Antibody Fv variants against a Roadblock/LAMTOR2 domain protein

The target is a Roadblock/LAMTOR2 domain-containing protein from the Terrabacteria group.

Target sequence: MELDEILSNLIENVDGAIGAAVGGLDGLLVEQFPADARVPLSSLVAENANLIRNTVNAYKTVLNLGAVGEMIVQSDKVMSYLRPITGDFFLTLVLEPKGNLGKARLMSNEAVRQLKGTLS

The site spans the target's N-terminal helix, the strand from V30 to F33 with its flanking loops, and the start of a helix around S42. It mixes acidic residues (E2, D4, E5, E12, D26, E31 and D36) with hydrophobic ones such as L3, L29, V30, F33 and F89. The binder is an antibody Fv.

Starting design: VH: QVQLQESGPGLVKPSETLSLTCTVSGGSVGKKGYPWGWIRQPPGKGLEWIGSIDSSGSTDYNPSLKSRVTISVDTSKNQFSLKMNSMTAADTAVYYCARINVYIINLGGIFPVLRFSYWGQGTLVTVSS VL: QSALTQPPSVSGAPGQRVAISCTGSSAFDALAFTVHWYQQLPRTAPKLLIYGNRFRRSGVPDRFSGSQSGTSASLVITGLQPEDEADYFCQSYVNSLRAIVFGTGTKVTVL

The predicted pose of the binder on its target:
């Protein structure tokens, strides 16, 4: 299954999902869905890459508190759900502010599993 | 699994109109987020993008062909089609339909990134008397 | 249009390394230059091999790799195999023309 198909299935199965993207920790967009998402997914990937690198380093290296499993950023306009995939890649799922986080987490478990198989 | 199949005549007379149809299975031409494209390849030569269409019916055409190309979509049949007027021997080629993946890079401007993720098997169209 | 230029052919013996260049004209913006690569085996449709400059499509062996610098891109095949004998095309988008453009194509011959 290709990256875009994984992302498409993810957002179709999460109520309130606006869009999803795979980014590299270098801040570059690998793939997104949909192409015309109402939020700037490429810019969000760039910003989220900084957030993930800093948080993962702080927990694992500085604080010795283990691997980061997920991060959630809630604003008044969106909820961003962030998942590390591999050491080099991460998932960003963007929801309406009142989106279903429980479903987002559940469906993202499967998406990350599929993404690991595709991202060598 | 998305699959694409070209259909149409293999022989077209000079000056006539080519009409090809691409039938999509395992996916929907009406699904937002995926444009659909036509590409051709003259025998022994390179690939040339002809044009694309999205689920809303919005089209983009190769500037060198735009004056004689029309692409359309029929969501009820899960198909999209190519018409090319005024065919000549130079238009003899294998014609492919394909699904396009697209996303936008925002770098102080809008920069689309497009690729062809699934291709039909191709159909040879010969322009001859 | 030769907006993306590739060498007409490259060759190598089995196990060797070959590289295919793809050079963009001044019509491309270097900051947004993104190249995809297609393999076309004889009498078959092209297949997407590498996208976004460097990402292998599912099922593509890791002996295929891609890179980009400025308005130039490269596809590298290491450990060349007889089944790699094919035509290879790069592809990008020219924003000023609103046009998808393919490279001129490269025939890889395995000696």
């Amino acid at each position: 299954m290709e990256l875009d198909e994984i992302l498409s299935n993810l957002i179709e199965n999460v109520d309130g999902a606006i869009g999803a993207a795979v980014g590299g920790l270098d801040g570059l967009l690998v793939e997104q869905f949909p192409a015309d998402a109402r939020v700037p997914l490429s810019s969000l990937v760039a910003e989220n890459a900084n957030l993930i690198r800093n948080t993962v380093n702080a927990y694992k290296t500085v604080l010795n508190l283990g691997a980061v499993g997920e991060m959630i950023v809630q604003s008044d306009k969106v909820m961003s759900y962030l998942r590390p995939i591999t050491g080099d890649f991460f998932l960003t799922l963007v929801l309406e502010p009142k989106g279903n986080l429980g479903k987002a987490r559940l469906m993202s478990n499967e998406a990350v599993r599929q993404l690991k198989g595709t991202l060598s | 699994q998305v699959q694409l199949q070209e259909s149409g005549p293999g022989l077209v007379k000079p000056s006539e109109t080519l009409s090809l149809t691409c039938t999509v299975s395992g996916g929907s031409v009406g699904k937002k987020g995926y444009p659909w494209g036509w590409i051709r390849q003259p025998p022994g030569k390179g690939l040339e993008w002809i044009g694309s269409i999205d689920s809303s019916g919005s089209t983009d055409y190769n500037p060198s062909l735009k004056s004689r190309v029309t692409i359309s979509v029929d969501t009820s049949k899960n198909q999209f089609s190519l018409k090319m007027n005024s065919m000549t021997a130079a238009d003899t080629a294998v014609y492919y339909c394909a699904r396009i993946n697209v996303y936008i890079i925002n770098l102080g401007g809008i920069f689309p990134v497009l690729r062809f993720s699934y291709w039909g098997q191709g159909t040879l169209v010969t322009v001859s008397s | 249009q030769s907006a993306l230029t590739q060498p007409p052919s490259v060759s190598g013996a089995p196990g060797q390394r070959v590289a295919i260049s793809c050079t963009g004209s001044s019509a491309f913006d270097a900051l947004a230059f993104t190249v995809h690569w297609y393999q076309q085996l004889p009498r078959t449709a092209p297949k997407l091999l590498i996208y976004g400059n460097r990402f292998r499509r599912s099922g593509v062996p890791d002996r295929f790799s891609g890179s980009q610098s400025g308005t130039s891109a490269s596809l590298v095949i290491t450990g060349l195999q007889p089944e790699d004998e094919a035509d290879y095309f790069c592809q990008s988008y020219v924003n000023s023309l609103r046009a998808i453009v393919f490279g001129t194509g490269t025939k890889v011959t395995v000696l």

Binder residues are marked heavy or light and numbered sequentially along each chain. Every structure and binding effect described here is computed, not measured. Each step mutates the template, the best design so far, which at first is the starting design.

1. Heavy Y118Q replaces a CDR-H3 tyrosine that hydrogen bonds to target E5 and lies against it. Relative to the template, the mutation makes the predicted interaction weaker, and the tyrosine stays. The variant has no reliable pose from which to read new contacts. Glutamine can also donate a hydrogen bond, so the loss may reflect the reach and packing surface of the ring.

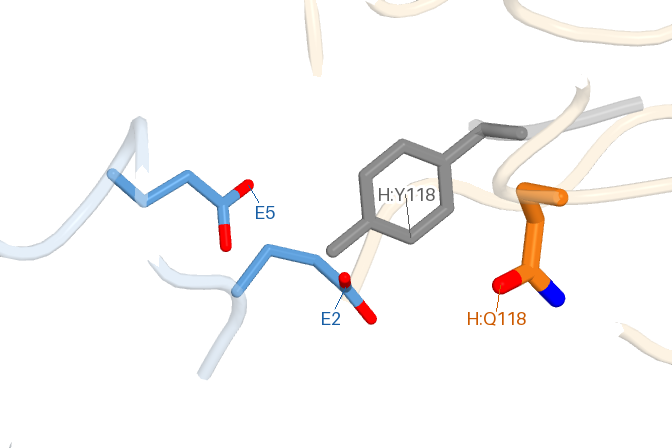
Heavy Y118Q beside target E2 and E5, with the old side chain in gray, the new one in orange and target residues in blue. In every panel, a dashed line is a polar contact in that particular model; the text goes by what most predictions agree on, which may be fewer bonds.

2. Light R57Y changes a CDR-L2 arginine that rests against target E2 and forms a salt bridge with it. Following the mutation, predicted binding is reduced, and the template is unchanged. The tyrosine cannot be placed with confidence. It could offer packing and a hydroxyl group, but it lacks the positive charge that probably suits this glutamate.

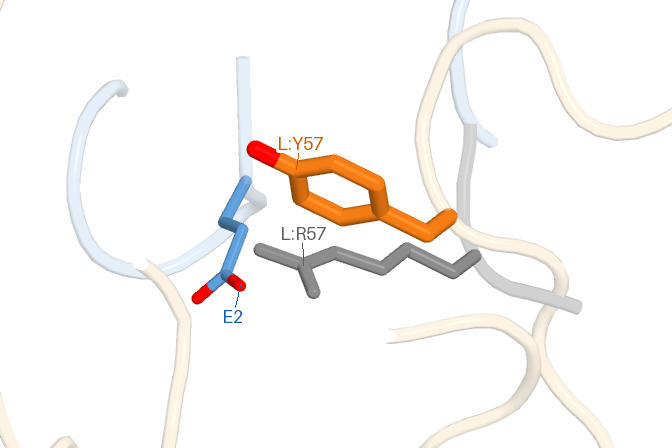
Light R57Y beside target E2.

3. Light Y51V alters a framework tyrosine that sits against target L3. After the mutation, the computed affinity is lower, so the tyrosine is kept. The modelled complex is too uncertain to show what valine touches. A short, branched side chain may fail to cover the leucine as a broad ring does.

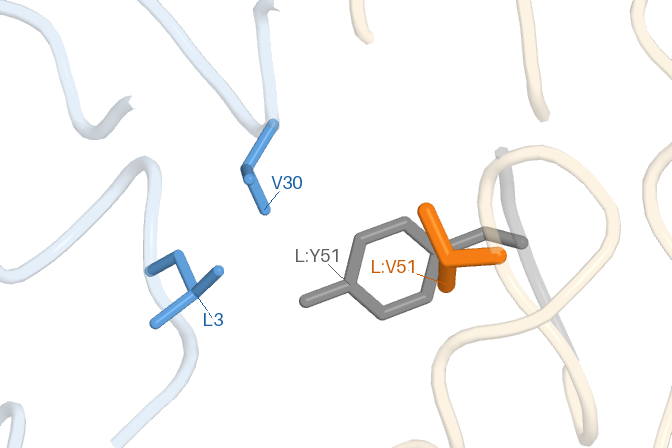
Light Y51V laid onto the earlier design's pose, with target L3 and V30.

4. Heavy R115M replaces a CDR-H3 arginine that forms a salt bridge with target E31. The mutation makes the modelled interaction weaker than the template's and is dropped. No dependable arrangement of the complex emerges. Methionine retains much of arginine's length and flexibility without its charge, which points to the lost ion pair as the likely cost.

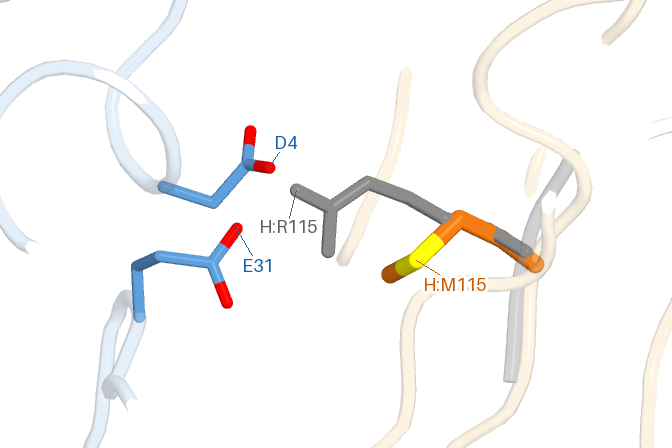
Heavy R115M with target D4 and E31.

5. Heavy R115N puts a short, polar amide in place of the same arginine, the partner of target E31. Binding is predicted to be reduced, and the arginine remains. The contacts of asparagine are uncertain. Together with the methionine result, this suggests that neither length nor neutral polarity can stand in for a long, positively charged side chain.

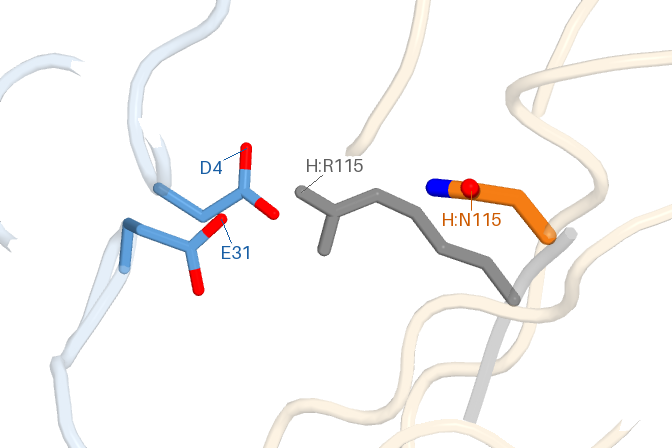
Heavy R115N with target D4 and E31.

6. Light Y51L exchanges the framework tyrosine lying on target L3 for leucine. After the mutation, the expected affinity is lower, and the template stands. There is no trustworthy pose to inspect. Leucine is larger than valine, yet both lose to tyrosine, so hydrophobic character alone seems insufficient. The ring or its hydroxyl may matter, either at the interface or in supporting the adjacent CDR-L2.

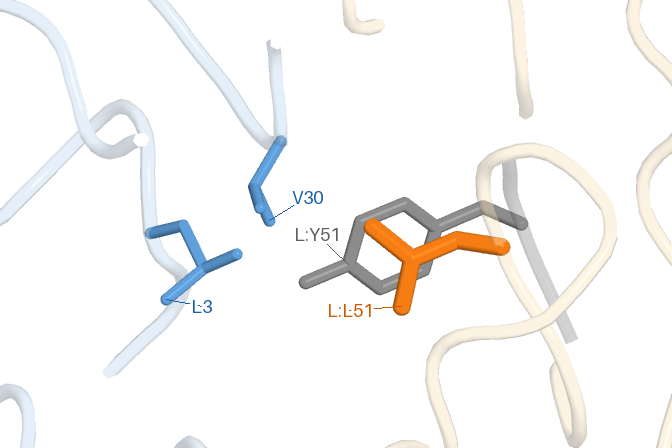
Light Y51L with target L3 and V30.

7. Light R54N changes the CDR-L2 arginine that forms a salt bridge with target D26. Relative to the template, the predicted interaction is weaker, and the mutation is set aside. How the variant sits on the target is unresolved. Asparagine is shorter and neutral, and probably cannot replace the attraction to this loop aspartate.

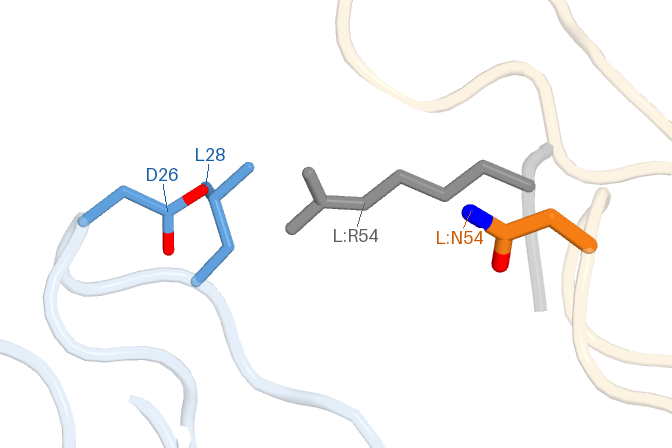
Light R54N with target D26 and L28.

8. Heavy N106L replaces a CDR-H3 asparagine that makes both backbone and side-chain hydrogen bonds with target S42. Following the mutation, computed binding is reduced, so the asparagine stays. The model gives no firm position for the leucine. Although similar in size, its side chain cannot hydrogen bond, which plausibly makes it a poorer neighbour for the serine.

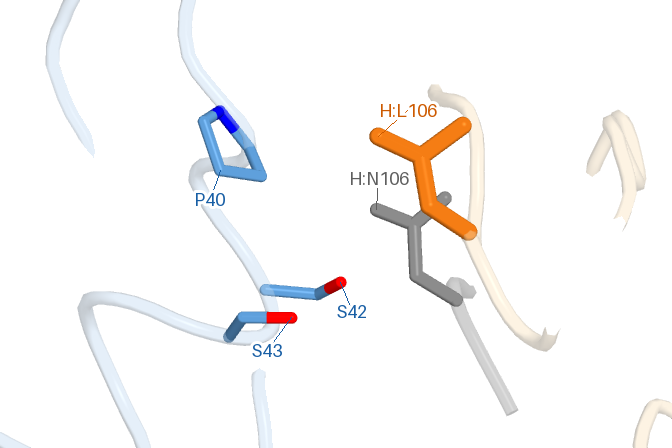
Heavy N106L with target P40, S42 and S43.

9. Light R54A cuts the arginine paired with target D26 back to a methyl group. The predicted affinity is lower, and the arginine is retained. This variant also lacks a reliable pose. Alanine and asparagine both give up charge and reach, so loss of the salt bridge is the simplest reading of both results.

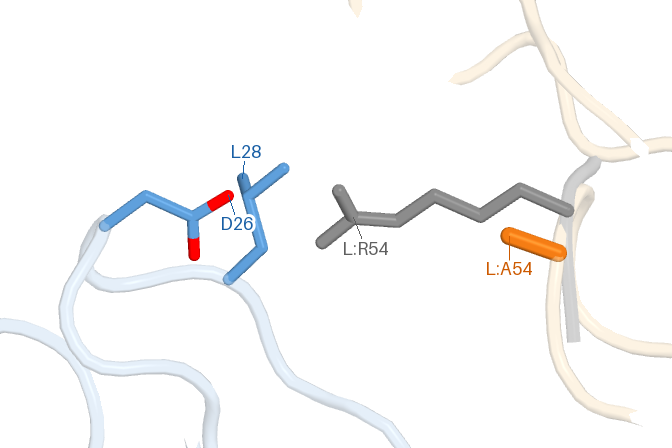
Light R54A with target D26 and L28.

10. Heavy K32R swaps one basic residue for another in CDR-H1, where the lysine forms a salt bridge with target D36. Relative to the template, the mutation makes the predicted interaction much stronger, and this variant becomes the template. Arginine forms a salt bridge with the same aspartate, so the contacts alone do not explain so large a gain. Its longer reach and flat guanidinium group may give the pair a better geometry.

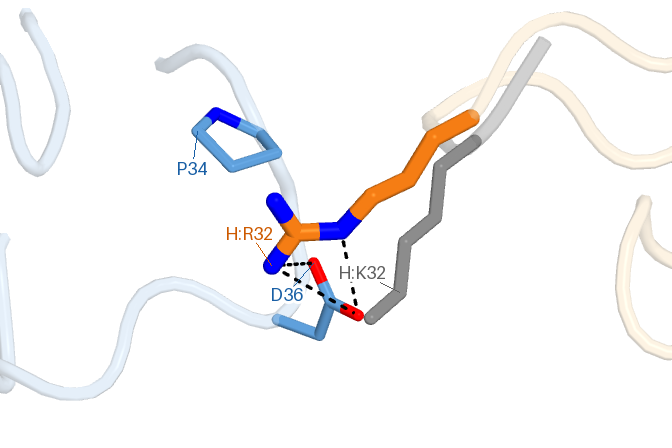
Heavy K32R with target P34 and D36.

11. Heavy R115I, made on the template that now carries heavy R32, puts a branched hydrophobic residue in place of the arginine paired with target E31. Following the mutation, modelled binding is sharply reduced, and it is not kept. The contacts of isoleucine cannot be assigned. Like methionine and asparagine, it removes the charge, the likely common cause. The larger drop is from a stronger template, so it need not mean that isoleucine is the worst of the three.

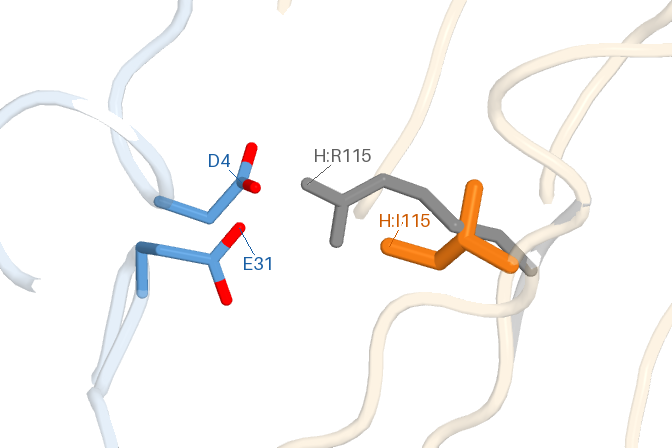
Heavy R115I laid onto the earlier design's pose, with target D4 and E31.

12. Heavy G33F adds an aromatic ring at a CDR-H1 glycine that only grazes target F33. After the mutation, the computed affinity is much lower, and the glycine stays. No well-defined complex is predicted. There may be too little room for the ring, or the loop may need glycine's backbone freedom to position the residues on either side.

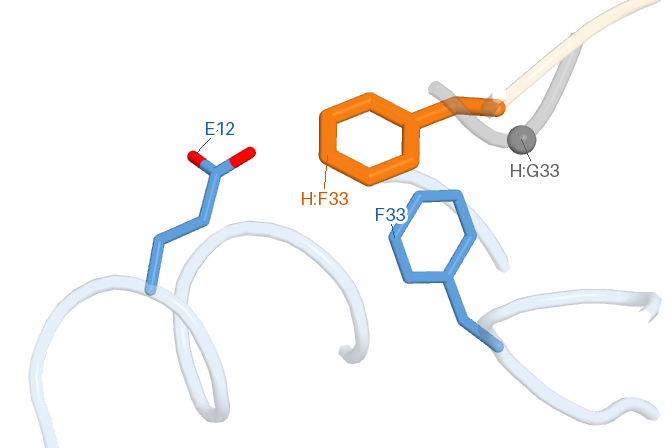
Heavy G33F with target E12 and F33.

13. Heavy K31L replaces a CDR-H1 lysine that hydrogen bonds to target S8 and forms a salt bridge with target E12. The mutation makes the predicted interaction far weaker than the template's and is discarded. Where the leucine would sit is uncertain. Its side chain can make neither interaction, so it is probably a poor match for this polar face of the helix.

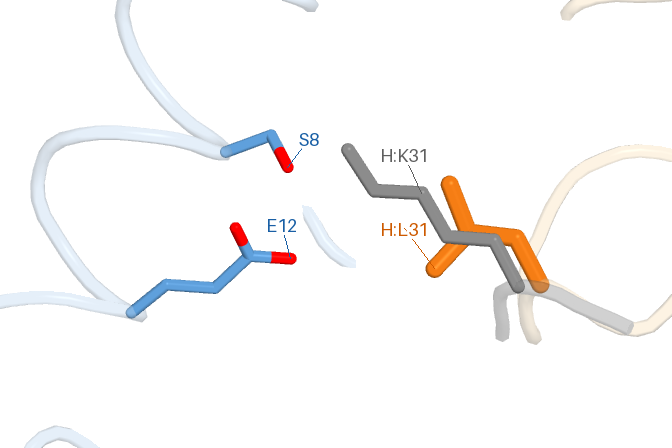
Heavy K31L with target S8 and E12.

14. Heavy I105L moves the branch point of a CDR-H3 side chain that lightly brushes target S42. Following the mutation, predicted binding is enhanced, and the leucine joins heavy R32 in the template. It makes only glancing contact with target L29 and S42, too little to explain the gain with certainty. Leucine may fit better beside target L29, or branching farther from the backbone may ease the loop's conformation.

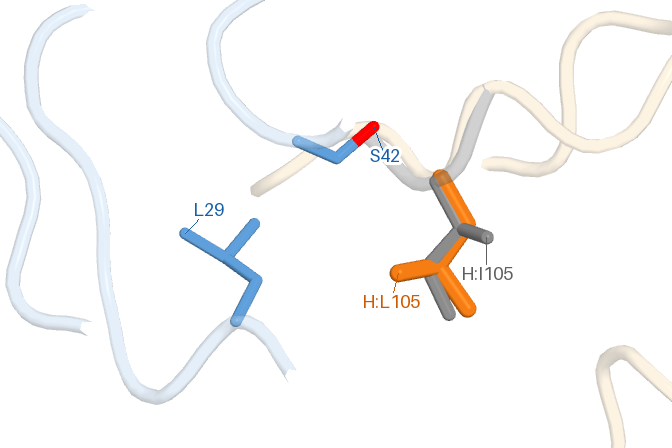
Heavy I105L with target L29 and S42.

15. Heavy R32K returns this CDR-H1 position to lysine while keeping heavy L105. In the current template, the arginine lies against target P34, hydrogen bonds to the backbone of target D36 and forms a salt bridge with its side chain. After the mutation, the predicted affinity is lower, so the arginine is kept. Lysine merely skims target F33, and a hydrogen bond from light S58 to target E2 is also lost. This agrees with step 10 and suggests that arginine helps seat the whole Fv in a way that charge alone does not.

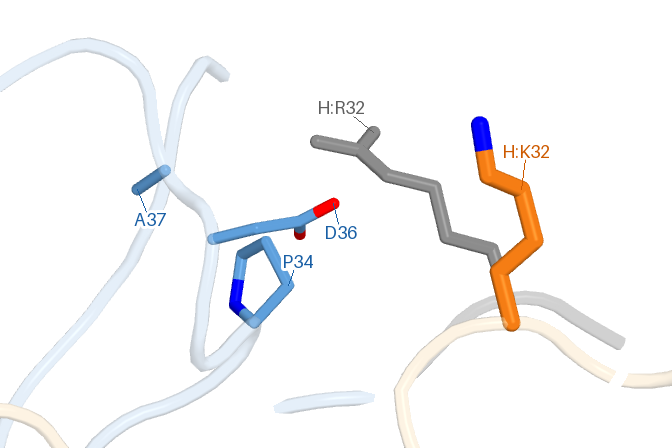
Heavy R32K with target P34, D36 and A37.

The best design carries heavy K32R and heavy I105L. It is predicted to bind far better than the starting design, and its interface is modelled with moderate confidence.

Final design: VH: QVQLQESGPGLVKPSETLSLTCTVSGGSVGKRGYPWGWIRQPPGKGLEWIGSIDSSGSTDYNPSLKSRVTISVDTSKNQFSLKMNSMTAADTAVYYCARINVYILNLGGIFPVLRFSYWGQGTLVTVSS VL: QSALTQPPSVSGAPGQRVAISCTGSSAFDALAFTVHWYQQLPRTAPKLLIYGNRFRRSGVPDRFSGSQSGTSASLVITGLQPEDEADYFCQSYVNSLRAIVFGTGTKVTVL

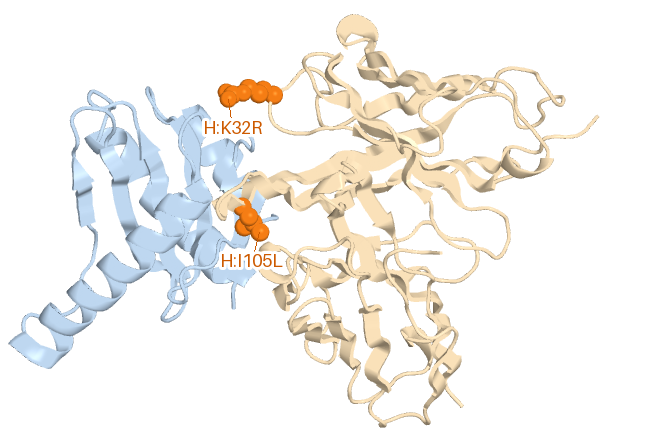
The whole final complex, with the target in pale blue, the binder in pale orange and the side chains that differ from the start as orange spheres.

The predictions favor a binder that meets this target's acidic residues with long, basic side chains: heavy K31 at target E12, heavy R115 at target E31, light R54 at target D26 and light R57 at target E2. At heavy position 32, facing target P34 and D36, they prefer arginine to lysine. They also favor tyrosine at heavy 118 beside target E5, a hydrogen-bonding asparagine at heavy 106 beside target S42, and leucine over isoleucine at heavy 105. Light Y51 is preferred to valine or leucine, although its packing on target L3 is not among the final model's contacts.

Other parts of the modelled interface are untested by mutation. Heavy Y34, R99 and N101 make polar contacts with target D4, while heavy Y34, V102 and Y103 and light F55 cover hydrophobic residues on and around the target's strands. On these predictions, the changes to avoid are neutralizing a salt-bridging residue, trading the tested tyrosines for smaller side chains, putting leucine in place of a polar contact, and adding a bulky ring at heavy G33.